Shaping a nanobody against the antiterminator Rof

An arginine sits in a loop just past a helix of our target, the transcriptional antiterminator Rof from a gammaproteobacterium. Our starting nanobody gathers several residues around it. Every structure and outcome here comes from computer modelling and remains unverified by experiment.

Here is the target: MSDDYTPIDCGLYSRFEVAIMHRCRLRLSWSDVTGTAHIDTVMPLDLETREGSEYLIAESSLGDAIRLRLDLITSFDPVDECIE

And here is the starting binder: QVKLQQSGGGLVQPGGSLRLSCAASESIPNIYISGWYRQAPGNQRELVATILSSGMTYYADSVKGRFTISRDNAKNTVYLQMNNLEPGDTAVYYCNLRSIDYSGRVLDYWGQGTQVTVSS

We number straight along each chain, without an antibody numbering scheme. The arginine is the target's R23, and it hydrogen bonds to binder S34, Y37 and N96. The binder's CDR2 loop covers the target's helix at I20 and M21, while CDR3 lies against its strands around L45 and A65. Each round modifies the best design so far, which we call the reference.

We begin with S to Y at position 34, Y to S at 58 and V to Y at 106. The binder is predicted to hold Rof far more loosely, with no reliable pose. In the reference, these residues touch the target's R23, its helix and its strands respectively, so blame could lie with any of them.

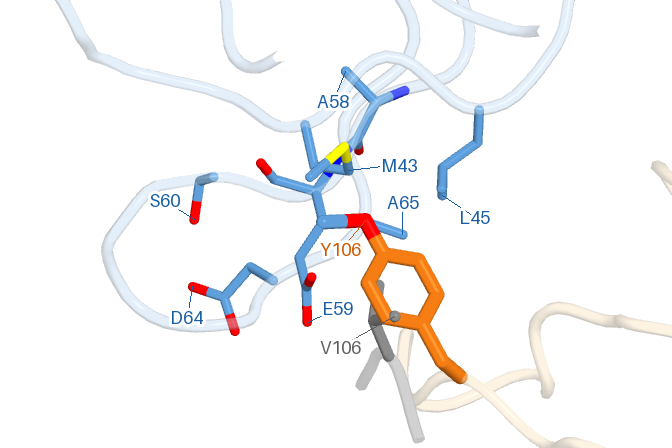
V to Y at binder position 106 near target L45, E59 and A65, with the old side chain gray, the new one orange and target residues blue. Throughout, dashed lines are the polar contacts of just the one model drawn; the text counts only contacts that most of the models share.

Carrying only Y to N at position 58, the binder forms a much weaker predicted interaction, again without a clear pose. This CDR2 tyrosine rests on target M21 and H22, and a small polar amide probably cannot replace its broad ring.

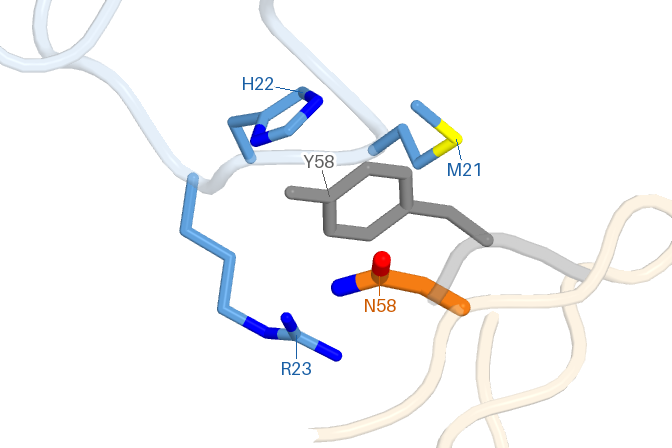
Y to N at position 58, with target M21, H22 and R23.

G to I at position 35, in CDR1, is thought to leave the binder far less able to bind. The glycine only grazes target R23, and the variant finds no dependable pose. There may be no room for a side chain here.

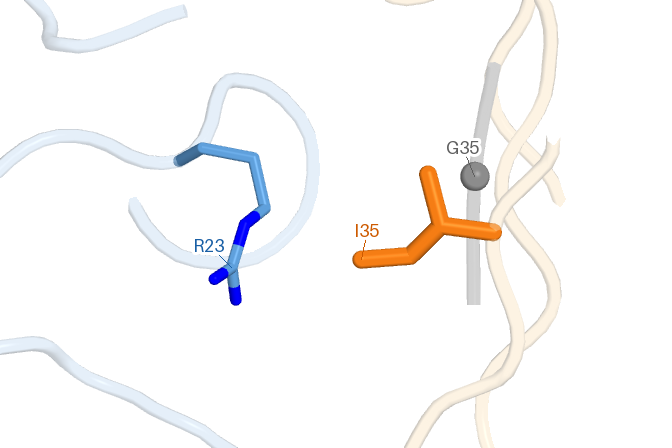
G to I at position 35, beside target R23.

With Y to N at position 32, also in CDR1, predicted binding is about as tight as the reference's. The tyrosine lies on target D46 and I57, while asparagine makes no lasting contact, so the ring apparently adds little. We keep the reference.

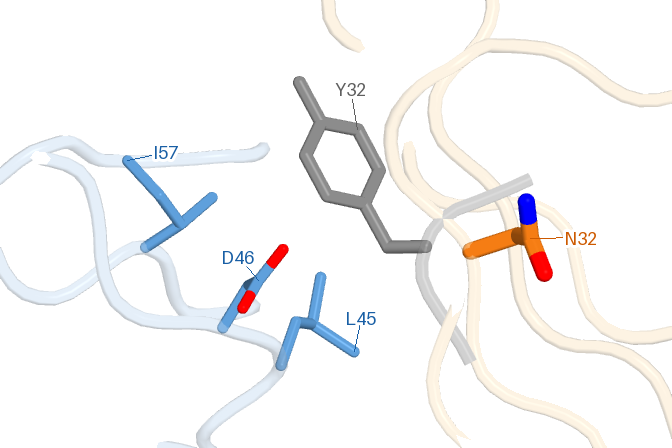
Y to N at position 32, with target L45, D46 and I57.

Carrying R to I at position 105, the binder has a far weaker modelled interaction and no settled pose. This CDR3 arginine forms a salt bridge with target D64, hydrogen bonds to the backbone of L62 and leans on G63. Isoleucine can supply neither polar link, which likely explains the loss.

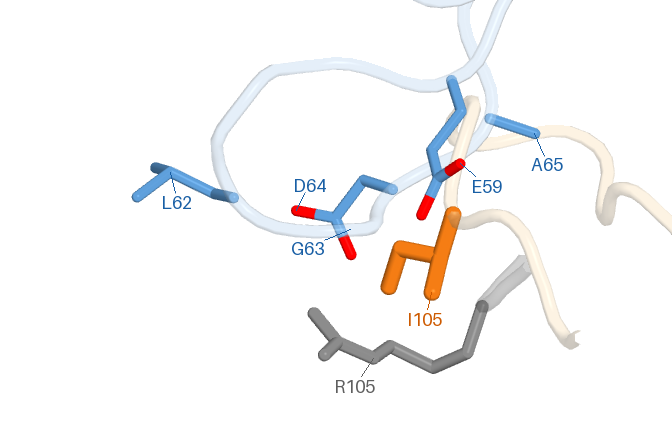
R to I at position 105, overlaid on the earlier pose, with target L62, G63 and D64.

The S to G variant at position 34 is expected to be less able to bind. The backbone hydrogen bond to target R23 disappears, binder I33 leaves target I20, and binder L47 leaves target H22 and R23. Glycine keeps the same backbone atoms, so added flexibility may be the cause.

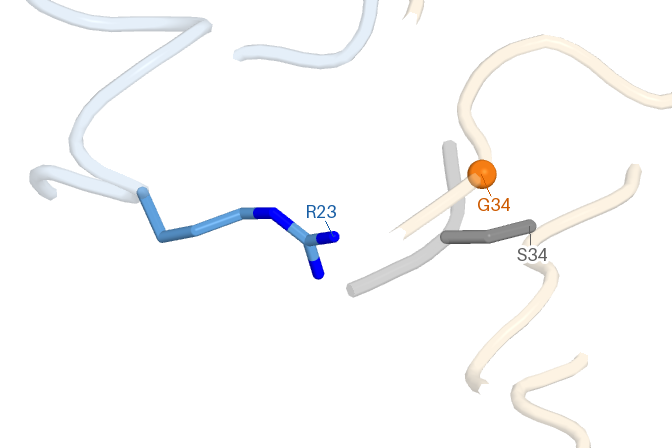
S to G at position 34, beside target R23.

As for Y to L at position 32, it is predicted to tighten binding. The side chain trades target D46 and I57 for L45, and leucine against leucine is plausibly a better hydrophobic match. This becomes the reference.

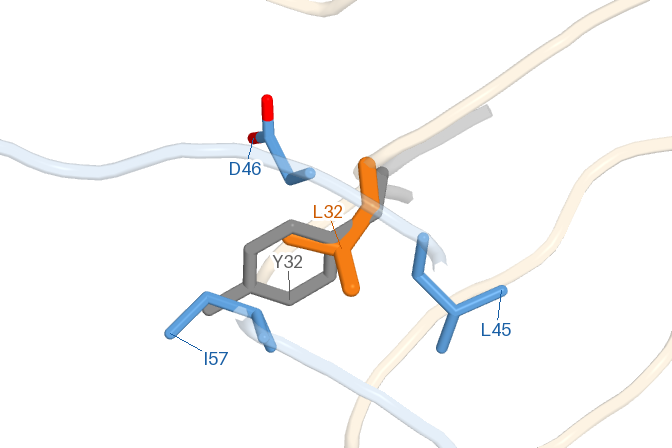
Y to L at position 32, with target L45, D46 and I57.

Carrying T to Q at position 50, Y to I at 58 and V to Y at 106, the binder has a much weaker computed interaction and cannot be placed reliably. Binder T50 normally hydrogen bonds to the backbone of target M21, Y58 covers that residue, and V106 nestles against target L45, E59 and A65. We cannot separate the three effects.

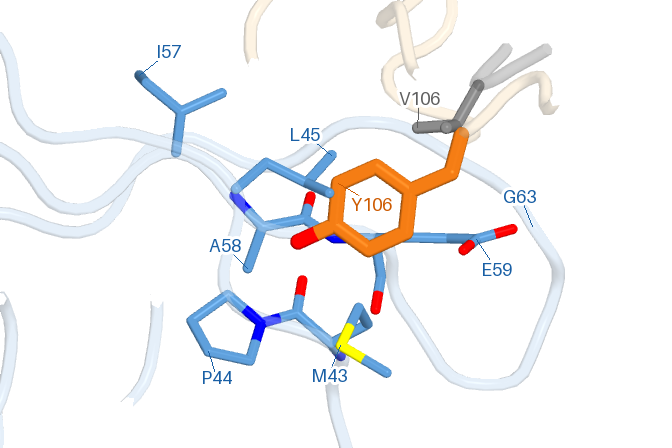
V to Y at position 106, overlaid on the earlier pose, with target L45, E59 and G63.

L to I at position 52, in CDR2, is thought to leave the binder better able to bind. Leucine touches target I20 and M21, and isoleucine only M21, so the contacts do not explain the gain. We carry I52 forward alongside L32.

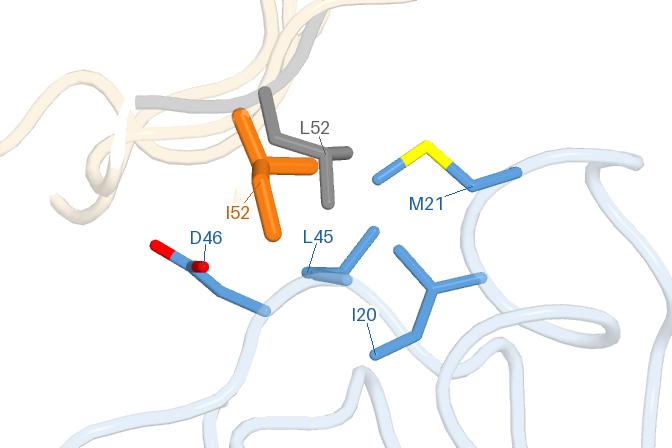
L to I at position 52, with target I20 and M21.

With T to I at position 50, I to G at 100 and G to D at 104, predicted binding is far looser, and no pose is convincing. The changes remove the hydroxyl that bonds to target M21, strip a side chain off target A65, and put an acid where the binder's backbone pairs with A65, near target D64. Any of these could hurt.

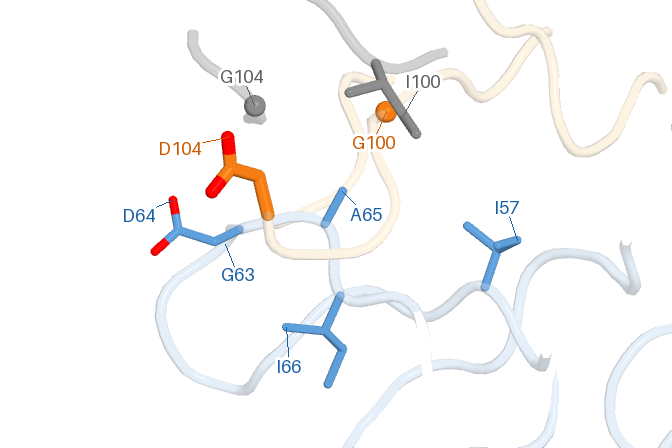
G to D at position 104 and I to G at 100, overlaid on the earlier pose, with target D64 and A65.

Carrying I to N at position 33, in CDR1, the binder forms a weaker predicted interaction than the reference. Asparagine hydrogen bonds to target R23 and the backbone of L45, and binder S53 gains a backbone bond to target D46. But isoleucine's packing on target I20 and R23 goes, as does binder L47's on R23. Here the new bonds seem not to repay the lost packing.

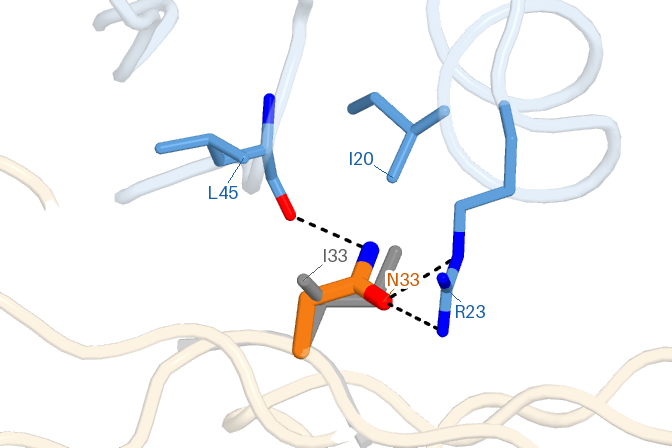
I to N at position 33, with target I20, R23 and L45.

The L to G variant at position 32 is expected to be far less able to bind. Glycine gives up target L45 and merely brushes D46, while binder L47 and I52 lose their hold on target R23 and M21. Since asparagine was tolerated here earlier, a floppier loop may matter as much as the missing contact.

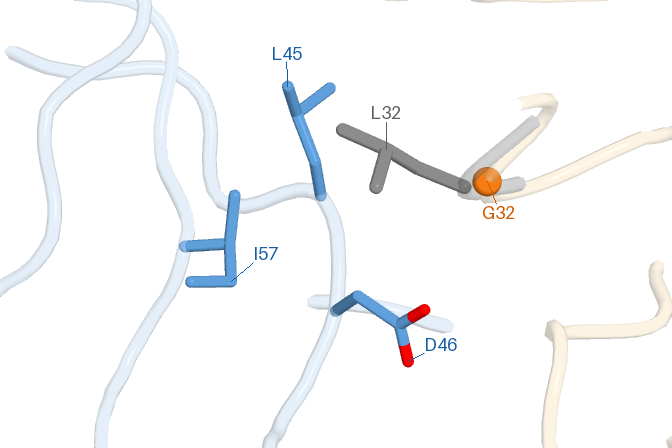
L to G at position 32, with target L45, D46 and I57.

With I to D at position 52, S to T at 53 and R to M at 98, the binder is predicted to bind much more loosely, without a trustworthy pose. A charge replaces the hydrophobic contact with target M21, the serine bonded to target D46 is altered, and CDR3 loses its salt bridge to target E59. No single culprit can be named.

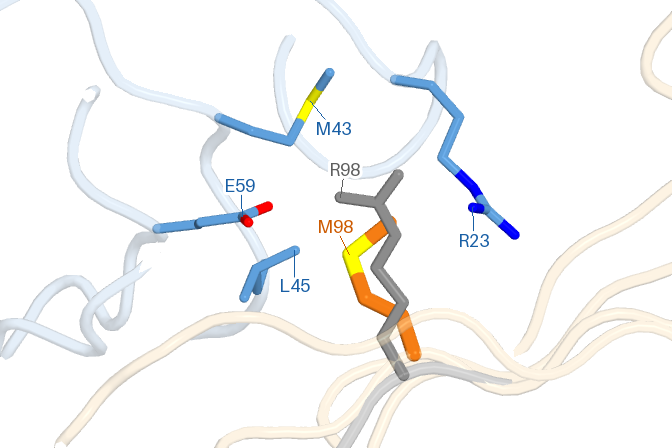
R to M at position 98, overlaid on the earlier pose, with target R23, L45 and E59.

Carrying I to N at position 33, S to W at 34 and R to P at 98, the binder forms a stronger predicted interaction, and this becomes the reference. Where isoleucine only packed, N33 hydrogen bonds to the target backbone at I20 and L45, and both bonds to and lies against R23. W34, like the serine in the previous reference, hardly reaches R23. P98 keeps the contact with target L45, giving up the salt bridge to E59 but also removing a positive charge near R23.

Nearby, binder I31 settles on target L45 and D46, and binder L32 leaves L45 for a backbone bond to D46. Binder Y37 and L47 lose some packing. Remember that N33 alone was a predicted loss, so the credit belongs to the combination.

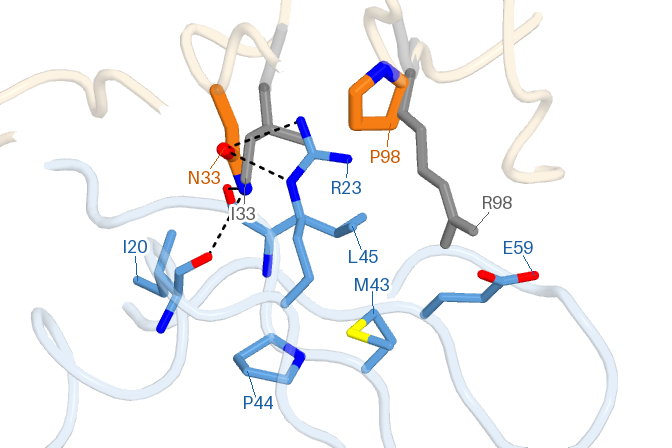
I to N at position 33 and R to P at 98, with target I20, R23, L45 and E59.

N to G at position 30 is thought to leave the binder less able to bind. Neither residue holds a steady contact, yet binder I31 and L32 let go of target D46, and N33 loses its bond to target I20, although binder L47 regains target H22. Position 30 may support the shape of CDR1.

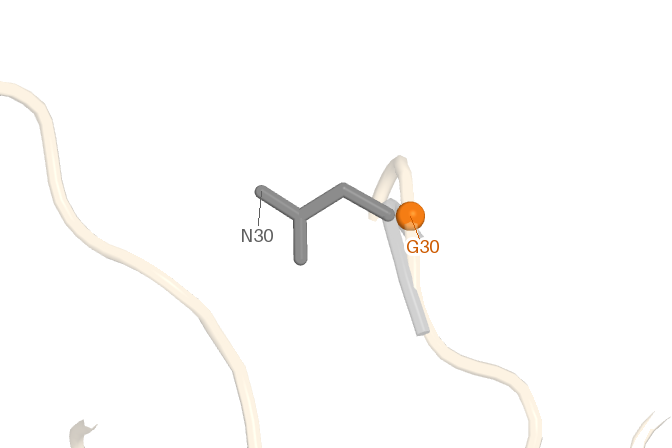
N to G at position 30, with no target residue near enough to draw.

As for N to L at position 33, predicted binding is far looser. Leucine still lies against target R23, but asparagine's hydrogen bonds vanish, the pose moves, and binder I31 and L32 lose their contacts at target L45 and D46. In this version of the loop, the amide appears to be an anchor.

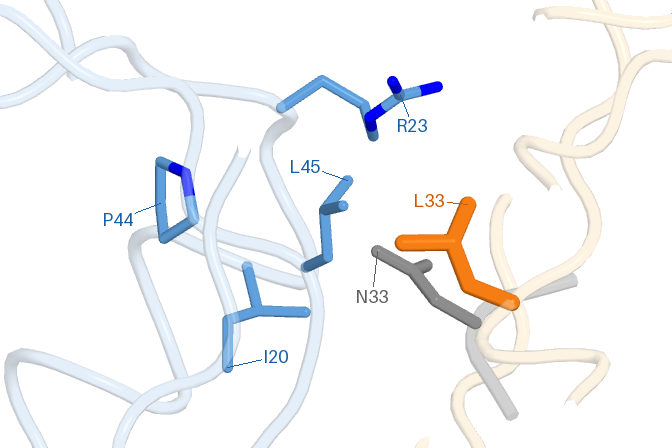
N to L at position 33, with target I20, R23 and L45.

Carrying G to R at position 35, the binder has a much weaker modelled interaction. Arginine reaches the backbone of target I20, but presses a positive charge against R23. Binder I31 loses target L45 and D46, while L32 moves onto target L45 and I57. Repulsion may contribute, though the earlier isoleucine result points to crowding as the shared problem.

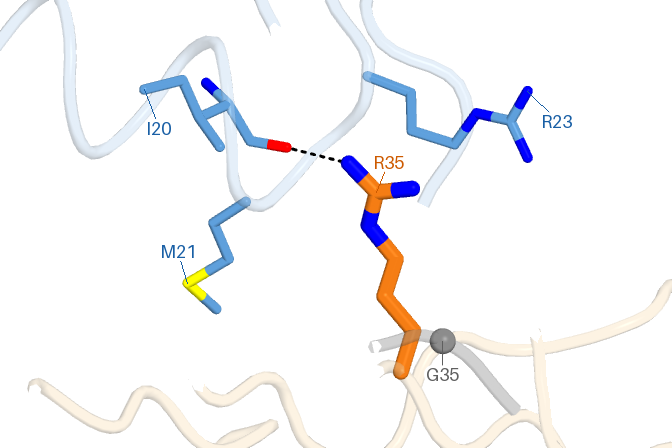
G to R at position 35, with target I20, M21 and R23.

The I to L variant at position 52 is expected to be less able to bind. In this reference, isoleucine spans target E17, I20 and M21, whereas leucine touches D46 instead. CDR1 rearranges too, with I31 losing its contacts and N33 its bond to target I20. Both comparisons favor isoleucine, perhaps because its branching suits the helix surface.

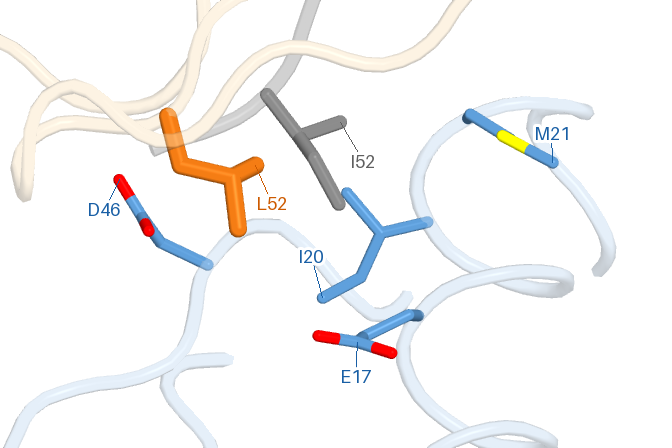
I to L at position 52, with target E17, I20, M21 and D46.

With N to K at position 33, T to I at 57 and P to W at 98, the binder is predicted to bind far more loosely, with no credible pose. Lysine brings a positive charge toward target R23, and tryptophan adds bulk where proline meets target L45. Binder T57 only skims target M21, but we cannot apportion the loss.

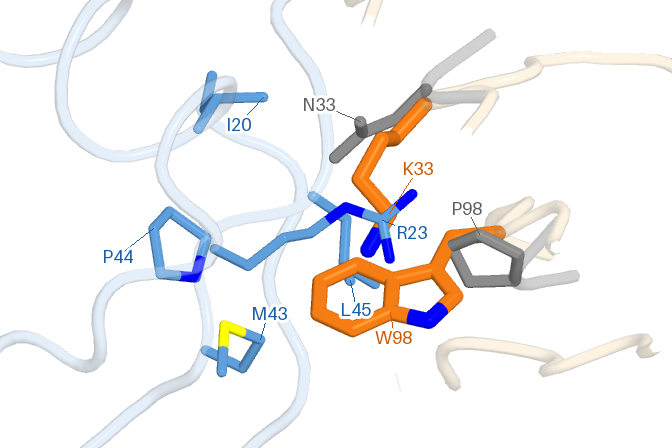
P to W at position 98 and N to K at 33, overlaid on the earlier pose, with target I20, R23 and L45.

The best design therefore carries L32, N33, W34, I52 and P98. It is predicted to bind far better than the start, through a confidently modelled interface.

Here is its sequence: QVKLQQSGGGLVQPGGSLRLSCAASESIPNILNWGWYRQAPGNQRELVATIISSGMTYYADSVKGRFTISRDNAKNTVYLQMNNLEPGDTAVYYCNLPSIDYSGRVLDYWGQGTQVTVSS

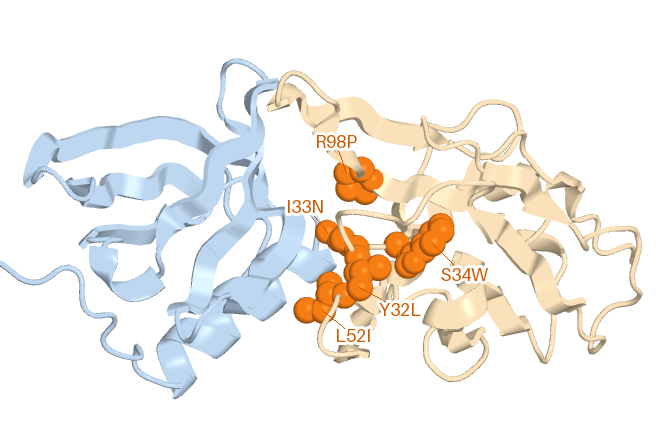
The final complex, with the target pale blue, the binder pale orange and side chains that differ from the start as orange spheres.

So what does Rof want? Around its R23, the predictions favor neutral hydrogen bonding partners: binder Y37, N96 and, in the company of W34 and P98, N33. On its helix around M21, they favor isoleucine at binder position 52 and the ring of Y58, with T50 bonding to the target backbone. Its L45 is met by compact hydrophobic side chains, the binder's I31, P98 and V106. Along its stretch from L62 to A65, the favored design pairs backbone through G104 and V106 and offers R105 to the target's D64.

The predictions argue against bulk at binder position 35, against glycine at 30, 32 or 34, and against giving up Y58 or R105. They also caution against judging a CDR1 residue apart from its neighbors, since the same asparagine accompanies a loss in one setting and a gain in another.